# Reading a nanobody interface through its mutants

The target is a methylated-DNA-protein-cysteine methyltransferase related protein from Gammaproteobacteria.

Target sequence: MQDEHKQRLFTLIGGIPAGKVAAYGQLADLAGLPRQARAVGRLLKELPKSSTLPWYRVVNSQGKISFPYGSQKYTEQKTRLQMEGVIFIKDKINMRVYQWA

Starting nanobody, numbered sequentially along the chain: QWQLVESGGGLVQAGGSLRLSCTASGFISRVQFLGWYRQTAGNEREWVAFIVRDGNIYYADSVKGRFTISRDNAKNTVYLQMNSLKPEDTAVYYCATFSLSRGAKWSWGQGTPVTVSS

A model of the two together, with the target as the first chain:
């Protein structure tokens, strides 16, 4: 997909403040792609390793990291969020506190 | 109301430089990000460079090392310094902002054309 909505997703991801998170569906809605939360996930998986976009600030709507528990990506995402002051309780983020809005 | 006015476009030789300006009529400190998109003939707009509210800067891979975005808060203006220009940089360049107040609000300028000749 090479439409304007995909380009909006990149800039929306960059716009998530440090110490805040956004849900996949939230970003899809903001980009004008309703019901396309999985497209956001696919876009993020295709980012080059050199990308500086803060992919790690994107979580699911339950405040959970979508990577398998204990995987390298899971640990990296959790560590980066913790360094920004995001608190996990039983592997969940309190979205009322940390969701971008 | 947000108004964004681009300037600085024009005709330039390949290898040349050009500086675009975008002046906002609203409070740019309140937006989540501010930056540049471009649209080549027959294509959709693509992001080029933007500054986030916290000061972080992002560039598209196609312009890294050649373009520099900067901001002058006193003038409520964002700049795009474009160096080592190539014919494929030919496009209409749009300034854009995004704000979260009352739902997603994208604001766009009218665009400034840039033509890079060989």
């Amino acid at each position: 997909m090479q439409d304007e909505h995909k380009q909006r997703l990149f800039t929306l991801i960059g716009g998530i403040p440090a110490g805040k998170v956004a849900a996949y569906g939230q970003l899809a809605d903001l980009a004008g792609l309703p019901r396309q939360a999985r497209a956001v996930g696919r876009l993020l998986k295709e980012l080059p390793k050199s990308s500086t976009l803060p992919w790690y600030r994107v979580v699911n709507s339950q405040g959970k990291i979508s990577f398998p528990y204990g995987s390298q990506k899971y640990t990296e995402q959790k560590t980066r969020l913790q360094m920004e002051g995001v608190i996990f309780i039983k592997d969940k983020i309190n979205m009322r506190v940390y969701q971008w809005a | 109301q947000w108004q964004l006015v681009e300037s600085g476009g024009g005709l330039v030789q390949a290898g040349g430089s050009l500086r675009l300006s975008c002046t906002a009529s609203g409070f740019i400190s309140r937006v989540q990000f501010l930056g540049w998109y471009r649209q080549t003939a027959g294509n959709e707009r693509e992001w080029v460079a933007f500054i986030v509210r916290d000061g972080n800067i992002y560039y598209a891979d196609s312009v890294k090392g050649r373009f520099t975005i900067s901001r002058d808060n006193a003038k409520n203006t964002v700049y795009l310094q474009m160096n080592s220009l190539k014919p494929e940089d030919t496009a209409v360049y749009y300034c854009a902002t995004f704000s979260l107040s009352r739902g997603a609000k994208w604001s766009w300028g009218q665009g400034t054309p840039v033509t890079v000749s060989s």

All structures and binding changes here are computed: they come from a model's assessment of predicted interfaces, not from measurements.

## 1. What do Phe33Tyr and Tyr58Arg do together?

In the nanobody's CDR1, Phe33 rests against target Thr11 and Leu12. In CDR2, Tyr58 covers target Gly14, Thr52, Leu53 and Pro54.

Result: Predicted affinity falls sharply from the starting design, and no reliable binding position emerges. Added polarity may disrupt the packing at either site.

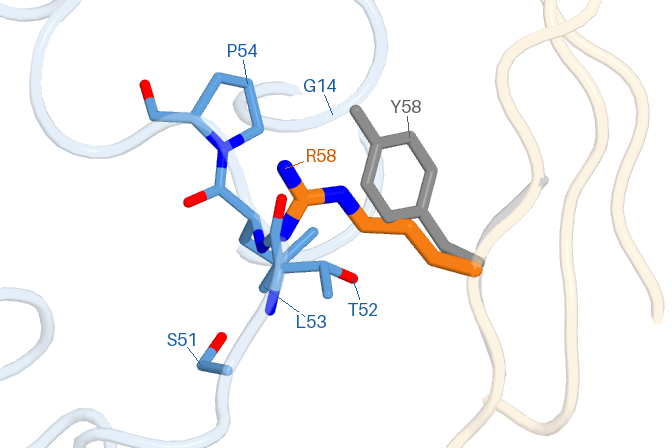
Tyr58Arg overlaid on the earlier pose near target Gly14 and Ser51 to Pro54, with the old side chain gray, the new one orange and target residues blue. These views use one predicted model apiece and draw its polar contacts as dashes; a bond that most other predictions lack is treated as absent in the text.

## 2. How do Phe98Ile and Trp106Gln affect CDR3?

Binder Phe98 touches target Leu12 and Leu30. Binder Trp106 lies against target Arg8 and Leu12 and hydrogen-bonds to the Leu30 backbone.

Result: The pair is predicted to be severely damaging, leaving the nanobody's placement uncertain. Removing both aromatic side chains probably uncovers the target's leucines.

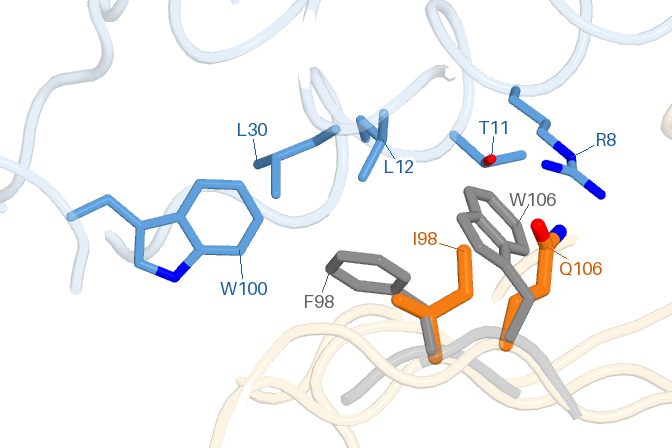
Phe98Ile and Trp106Gln overlaid on the earlier pose, near target Arg8, Leu12 and Leu30.

## 3. What does Phe50Gln change?

The ring of Phe50, in CDR2, meets Thr11 and Gly14 on a target helix and Leu53 on a target loop.

Result: Predicted binding is greatly reduced, with no dependable model of the complex. Glycine leaves the helix surface open to a flat ring, and flexible, polar glutamine likely covers it poorly.

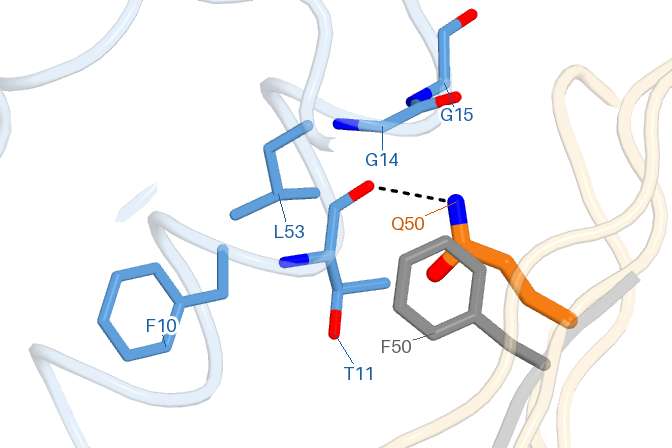
Phe50Gln beside target Thr11, Gly14 and Leu53.

## 4. How does Phe98His fare?

This mutant exchanges the binder ring touching target Leu12 and Leu30 for a smaller, more polar one.

Result: Predicted affinity falls steeply, and the model cannot settle on an arrangement. Aromaticity alone seems insufficient, perhaps because leucine side chains offer histidine's nitrogens no hydrogen bonds.

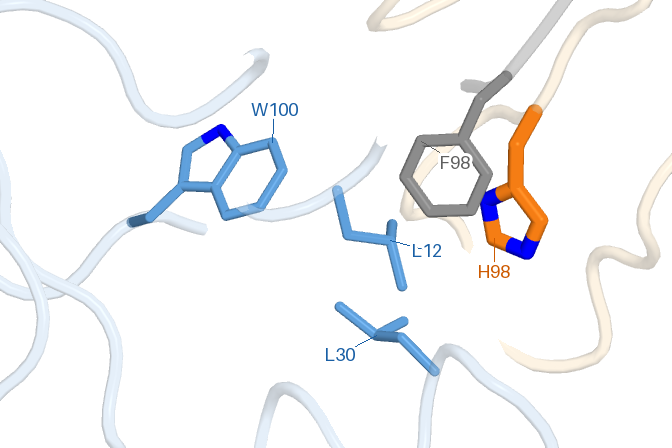
Phe98His among target Leu12, Leu30 and Trp100.

## 5. What about Phe50Tyr with Phe98Ile?

Binder Phe50 contacts target Thr11, Gly14 and Leu53, while binder Phe98 contacts target Leu12 and Leu30.

Result: This combination is predicted to be very damaging and yields no trustworthy interface. The added hydroxyl, the missing ring or both could be responsible.

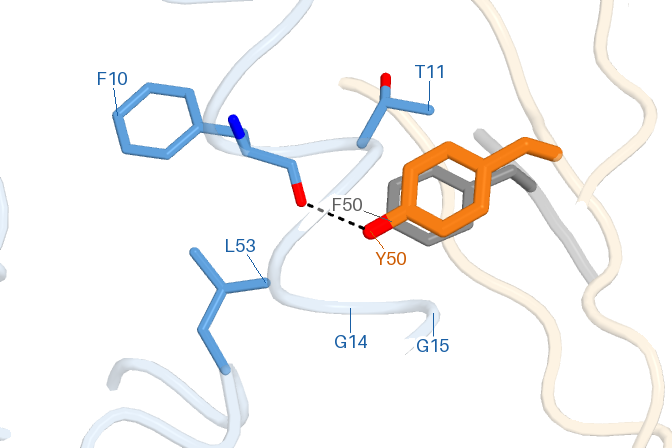
Phe50Tyr near target Thr11, Gly14 and Leu53.

## 6. What does Trp106Gln do alone?

Binder Trp106 combines packing against target Arg8 and Leu12 with a hydrogen bond to the Leu30 backbone.

Result: Predicted binding is drastically reduced, and the bound orientation is unclear. This substitution could by itself account for mutant 2. Glutamine can donate a hydrogen bond, but presumably cannot replace the broad indole surface.

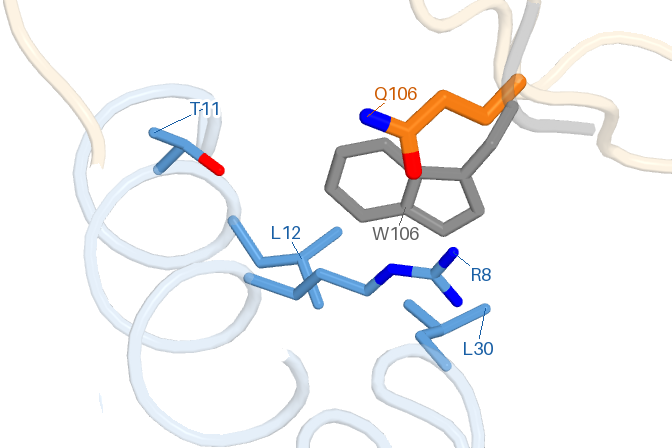
Trp106Gln overlaid on the earlier pose, with target Arg8, Leu12 and Leu30.

## 7. How do Phe50Trp and Val52Ser combine?

In CDR2, Phe50 lies over target Thr11, Gly14 and Leu53, and Val52 meets target Gly15.

Result: Predicted affinity falls a long way, with no convincing docked structure. Tryptophan may crowd the helix, or serine may give up useful nonpolar contact. The pair cannot separate these possibilities.

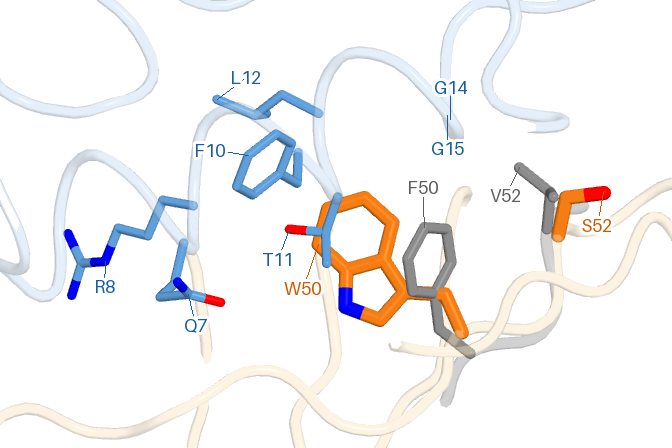
Phe50Trp and Val52Ser along the target helix, including Thr11, Gly14 and Gly15.

## 8. What follows from Leu100Ile?

Leu100 in CDR3 leans against the target's Trp100. The substitution moves the side chain's branch point without altering its size.

Result: Predicted binding is essentially unchanged, and the starting design remains the running best. Isoleucine still touches target Trp100, which plausibly explains why it is tolerated.

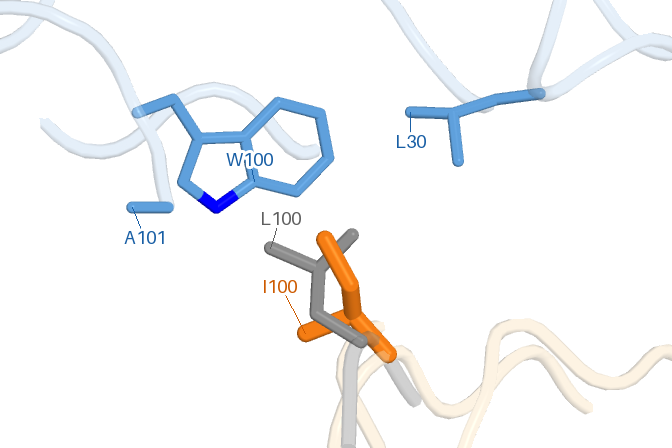
Leu100Ile facing target Leu30, Trp100 and Ala101.

## 9. What happens with Phe33Thr and Trp106Glu?

Both original binder residues contact target Leu12. Phe33 also meets target Thr11, while Trp106 engages target Arg8 and the Leu30 backbone.

Result: The mutant is predicted to be highly damaging, and its contacts cannot be assigned reliably. Glutamate could in principle pair with target Arg8, but lost hydrophobic packing probably outweighs any attraction.

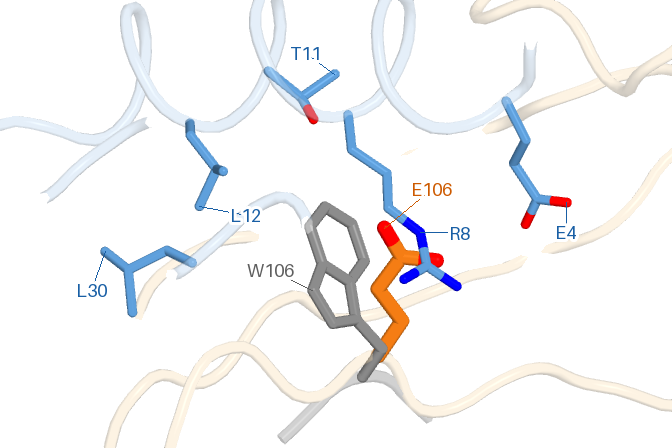
Trp106Glu overlaid on the earlier pose, near target Glu4, Arg8, Leu12 and Leu30.

## 10. How does Gln32Asn fare?

Gln32 in CDR1 touches target Trp100. Asparagine carries the same amide on a shorter arm.

Result: Predicted affinity rises, making this mutant the running best. Asn32 keeps the tryptophan contact. In the binder's framework, Arg45 now touches target Glu4 but approaches the similarly charged target Arg8, and Glu44 trades one acidic target neighbour, Asp3, for another, Glu4. A shorter side chain may be easier to hold in place, but these mixed contacts do not clearly explain the gain.

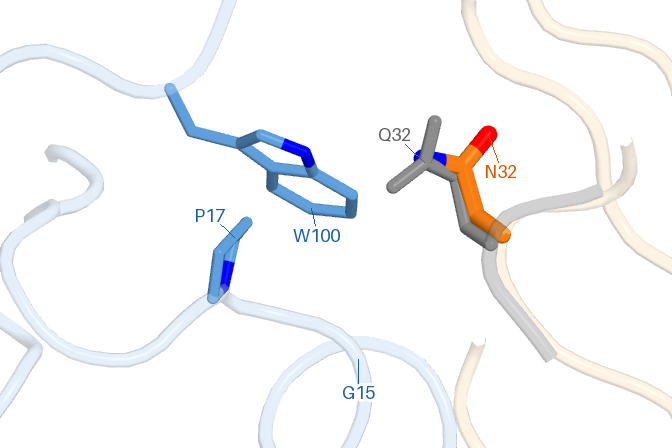
Gln32Asn with target Gly15, Pro17 and Trp100.

## 11. What does Val52Ile do?

With Asn32 carried forward, this substitution adds a carbon to the binder side chain resting on target Gly15.

Result: Predicted binding is strongly reduced, and the nanobody has no well-defined placement. Valine may already fill the space above the helix, leaving little room for more.

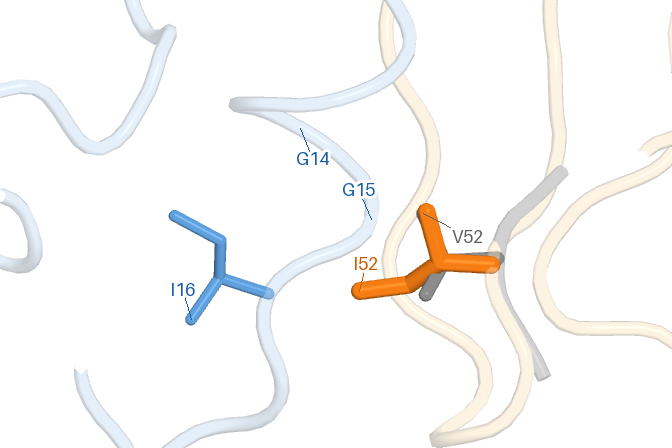
Val52Ile beside target Gly14, Gly15 and Ile16.

## 12. How does the interface respond to Tyr58Glu?

Binder Tyr58 spans target Gly14 and the target loop residues Thr52, Leu53 and Pro54.

Result: Glutamate is predicted to be severely damaging, with no credible bound geometry. A carboxylate is costly to remove from water and likely suits this uncharged patch much less than a ring does.

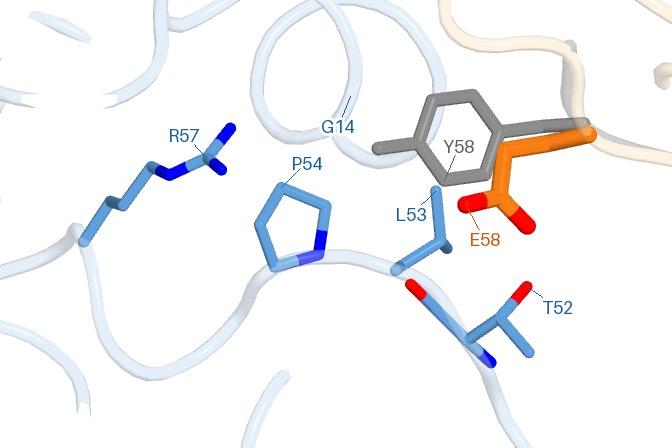
Tyr58Glu overlaid on the earlier pose, near target Gly14, Thr52 to Pro54, and Arg57.

## 13. What about Phe50Tyr with Trp106Tyr?

In the running best, Phe50 touches target Thr11 and Gly14. Trp106 retains its contacts with target Arg8, Leu12 and the Leu30 backbone.

Result: Predicted affinity falls heavily, and the complex is no longer modelled with confidence. Both positions remain aromatic, so exact shape or polarity seems to matter for at least one.

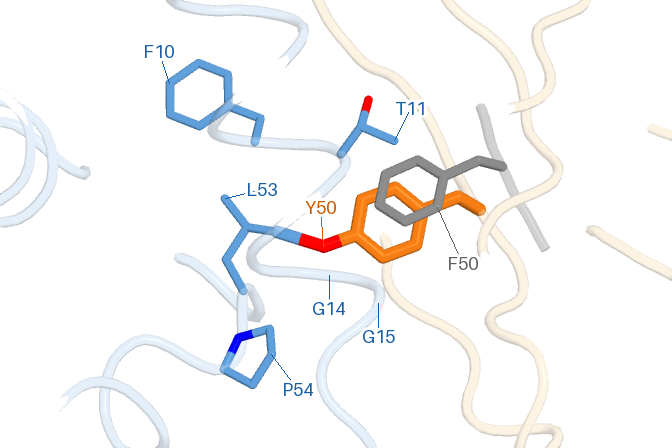
Phe50Tyr with target Thr11, Gly14, Leu53 and Pro54.

## 14. What does Ala104Gly change?

Ala104 in CDR3 only grazes target Leu30. Glycine removes its methyl group.

Result: The substitution is predicted to be advantageous and joins Asn32 in the running best. Gly104 also makes minimal contact with target Leu30, while binder Phe33 now reaches target Gly15. Extra backbone freedom may help the loops settle, though the local contacts offer no explanation.

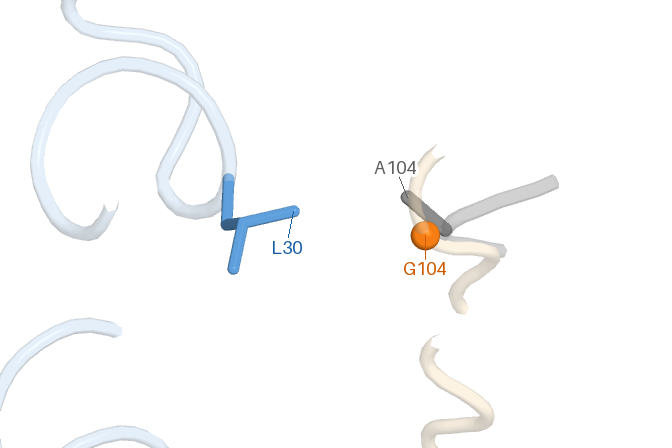
Ala104Gly near target Leu30.

## 15. How does Leu100His fare?

Binder Leu100 now nestles against target Leu30, Trp100 and Ala101.

Result: Predicted binding is reduced, so the running best stands. Histidine keeps target Trp100 and Ala101 but loses Leu30, suggesting that an aliphatic side chain fits better. Elsewhere, binder Arg45 moves away from target Glu4 and Arg8, and binder Trp108 loses contact with that same arginine.

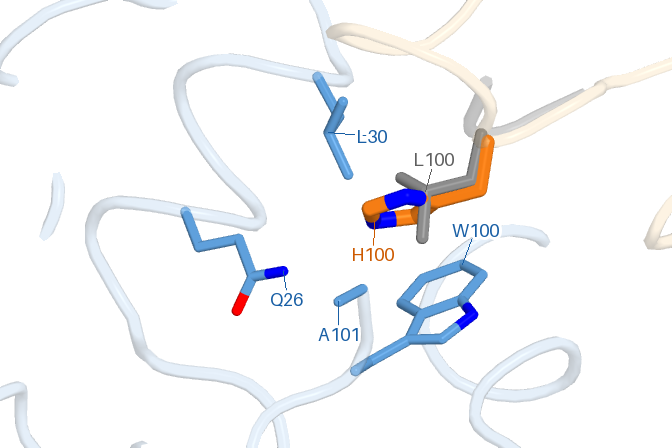
Leu100His among target Gln26, Leu30, Trp100 and Ala101.

## 16. What do Phe33Ile and Leu100Ile do together?

Binder Phe33 contacts target Thr11, Leu12 and Gly15. Binder Leu100 contacts target Leu30, Trp100 and Ala101.

Result: Predicted binding is improved, and both substitutions enter the running best. Each isoleucine keeps its predecessor's partners. Target Arg8 is no longer close to binder Arg45, possibly easing repulsion, but also loses contact with binder Trp108. The neutral outcome of Leu100Ile alone hints that Ile33 matters, but that test used an earlier background, so the credit stays with the pair.

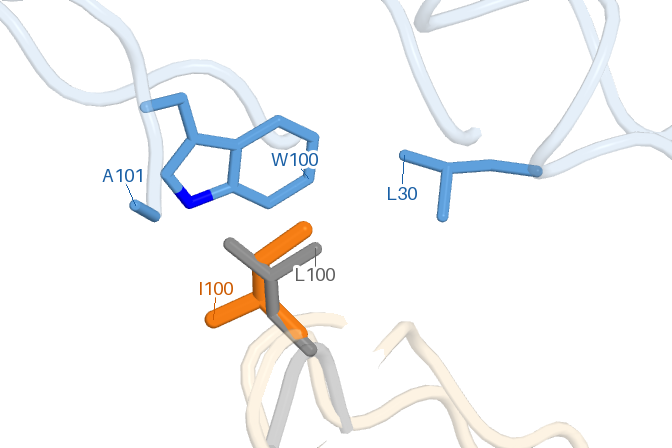
Leu100Ile against target Leu30, Trp100 and Ala101.

## 17. What follows from Tyr58Ser?

Binder Tyr58 still covers target Gly14, Thr52, Leu53 and Pro54. Serine offers a hydroxyl without the ring.

Result: Predicted affinity falls, and tyrosine stays. Ser58 merely brushes target Leu53, so it is probably too short to bridge helix and loop.

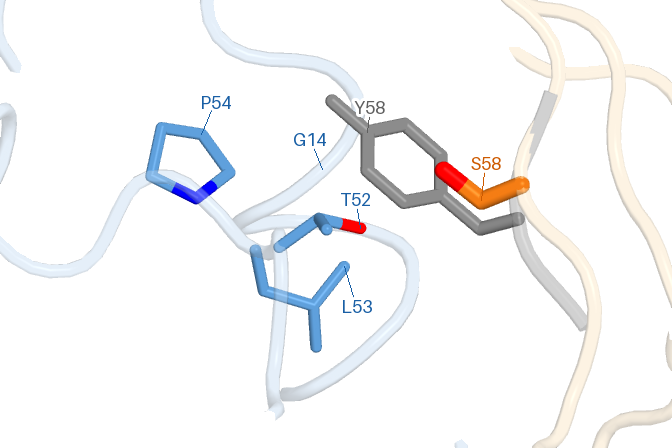
Tyr58Ser with target Gly14, Thr52, Leu53 and Pro54.

## What this target wants from a binder

The best design overall is mutant 16, carrying Gln32Asn, Phe33Ile, Leu100Ile and Ala104Gly. Its predicted binding is greatly improved over the start, and its interface is modelled with confidence.

Final sequence: QWQLVESGGGLVQAGGSLRLSCTASGFISRVNILGWYRQTAGNEREWVAFIVRDGNIYYADSVKGRFTISRDNAKNTVYLQMNSLKPEDTAVYYCATFSISRGGKWSWGQGTPVTVSS

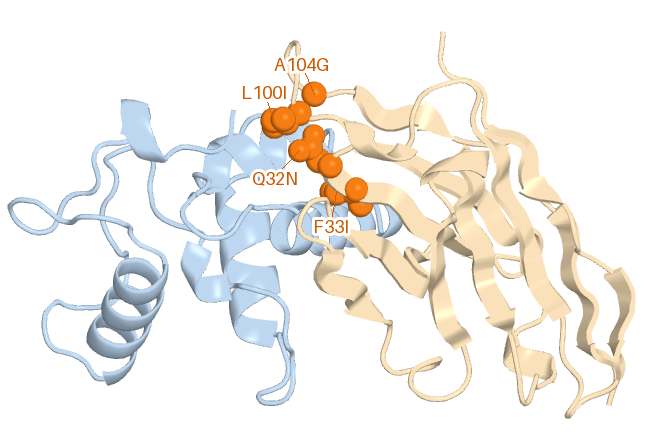
The final complex, with the target pale blue, the binder pale orange and side chains that differ from the start as orange spheres.

The predictions favor close, largely nonpolar coverage of the target helix from Arg8 to Gly15 and its neighbouring patches. Binder Phe50 and Tyr58 supply rings over target Gly14, with Tyr58 extending to the target's Thr52 to Pro54 loop. Binder Phe98 and Trp106 cover target Leu12 and engage Leu30, the tryptophan through a backbone hydrogen bond. Framework Tyr37 and Trp47 add hydrogen bonds to target Thr11 and Gln7, respectively, though no mutant tests them.

Around these rings, the favored binder has a compact valine at 52, isoleucines together at 33 and 100, a short amide at 32 and glycine at 104. The predictions argue against trading the rings at 50, 58 and 106 for smaller polar or charged groups, placing histidine at 98 or 100, or enlarging Val52 even by one carbon.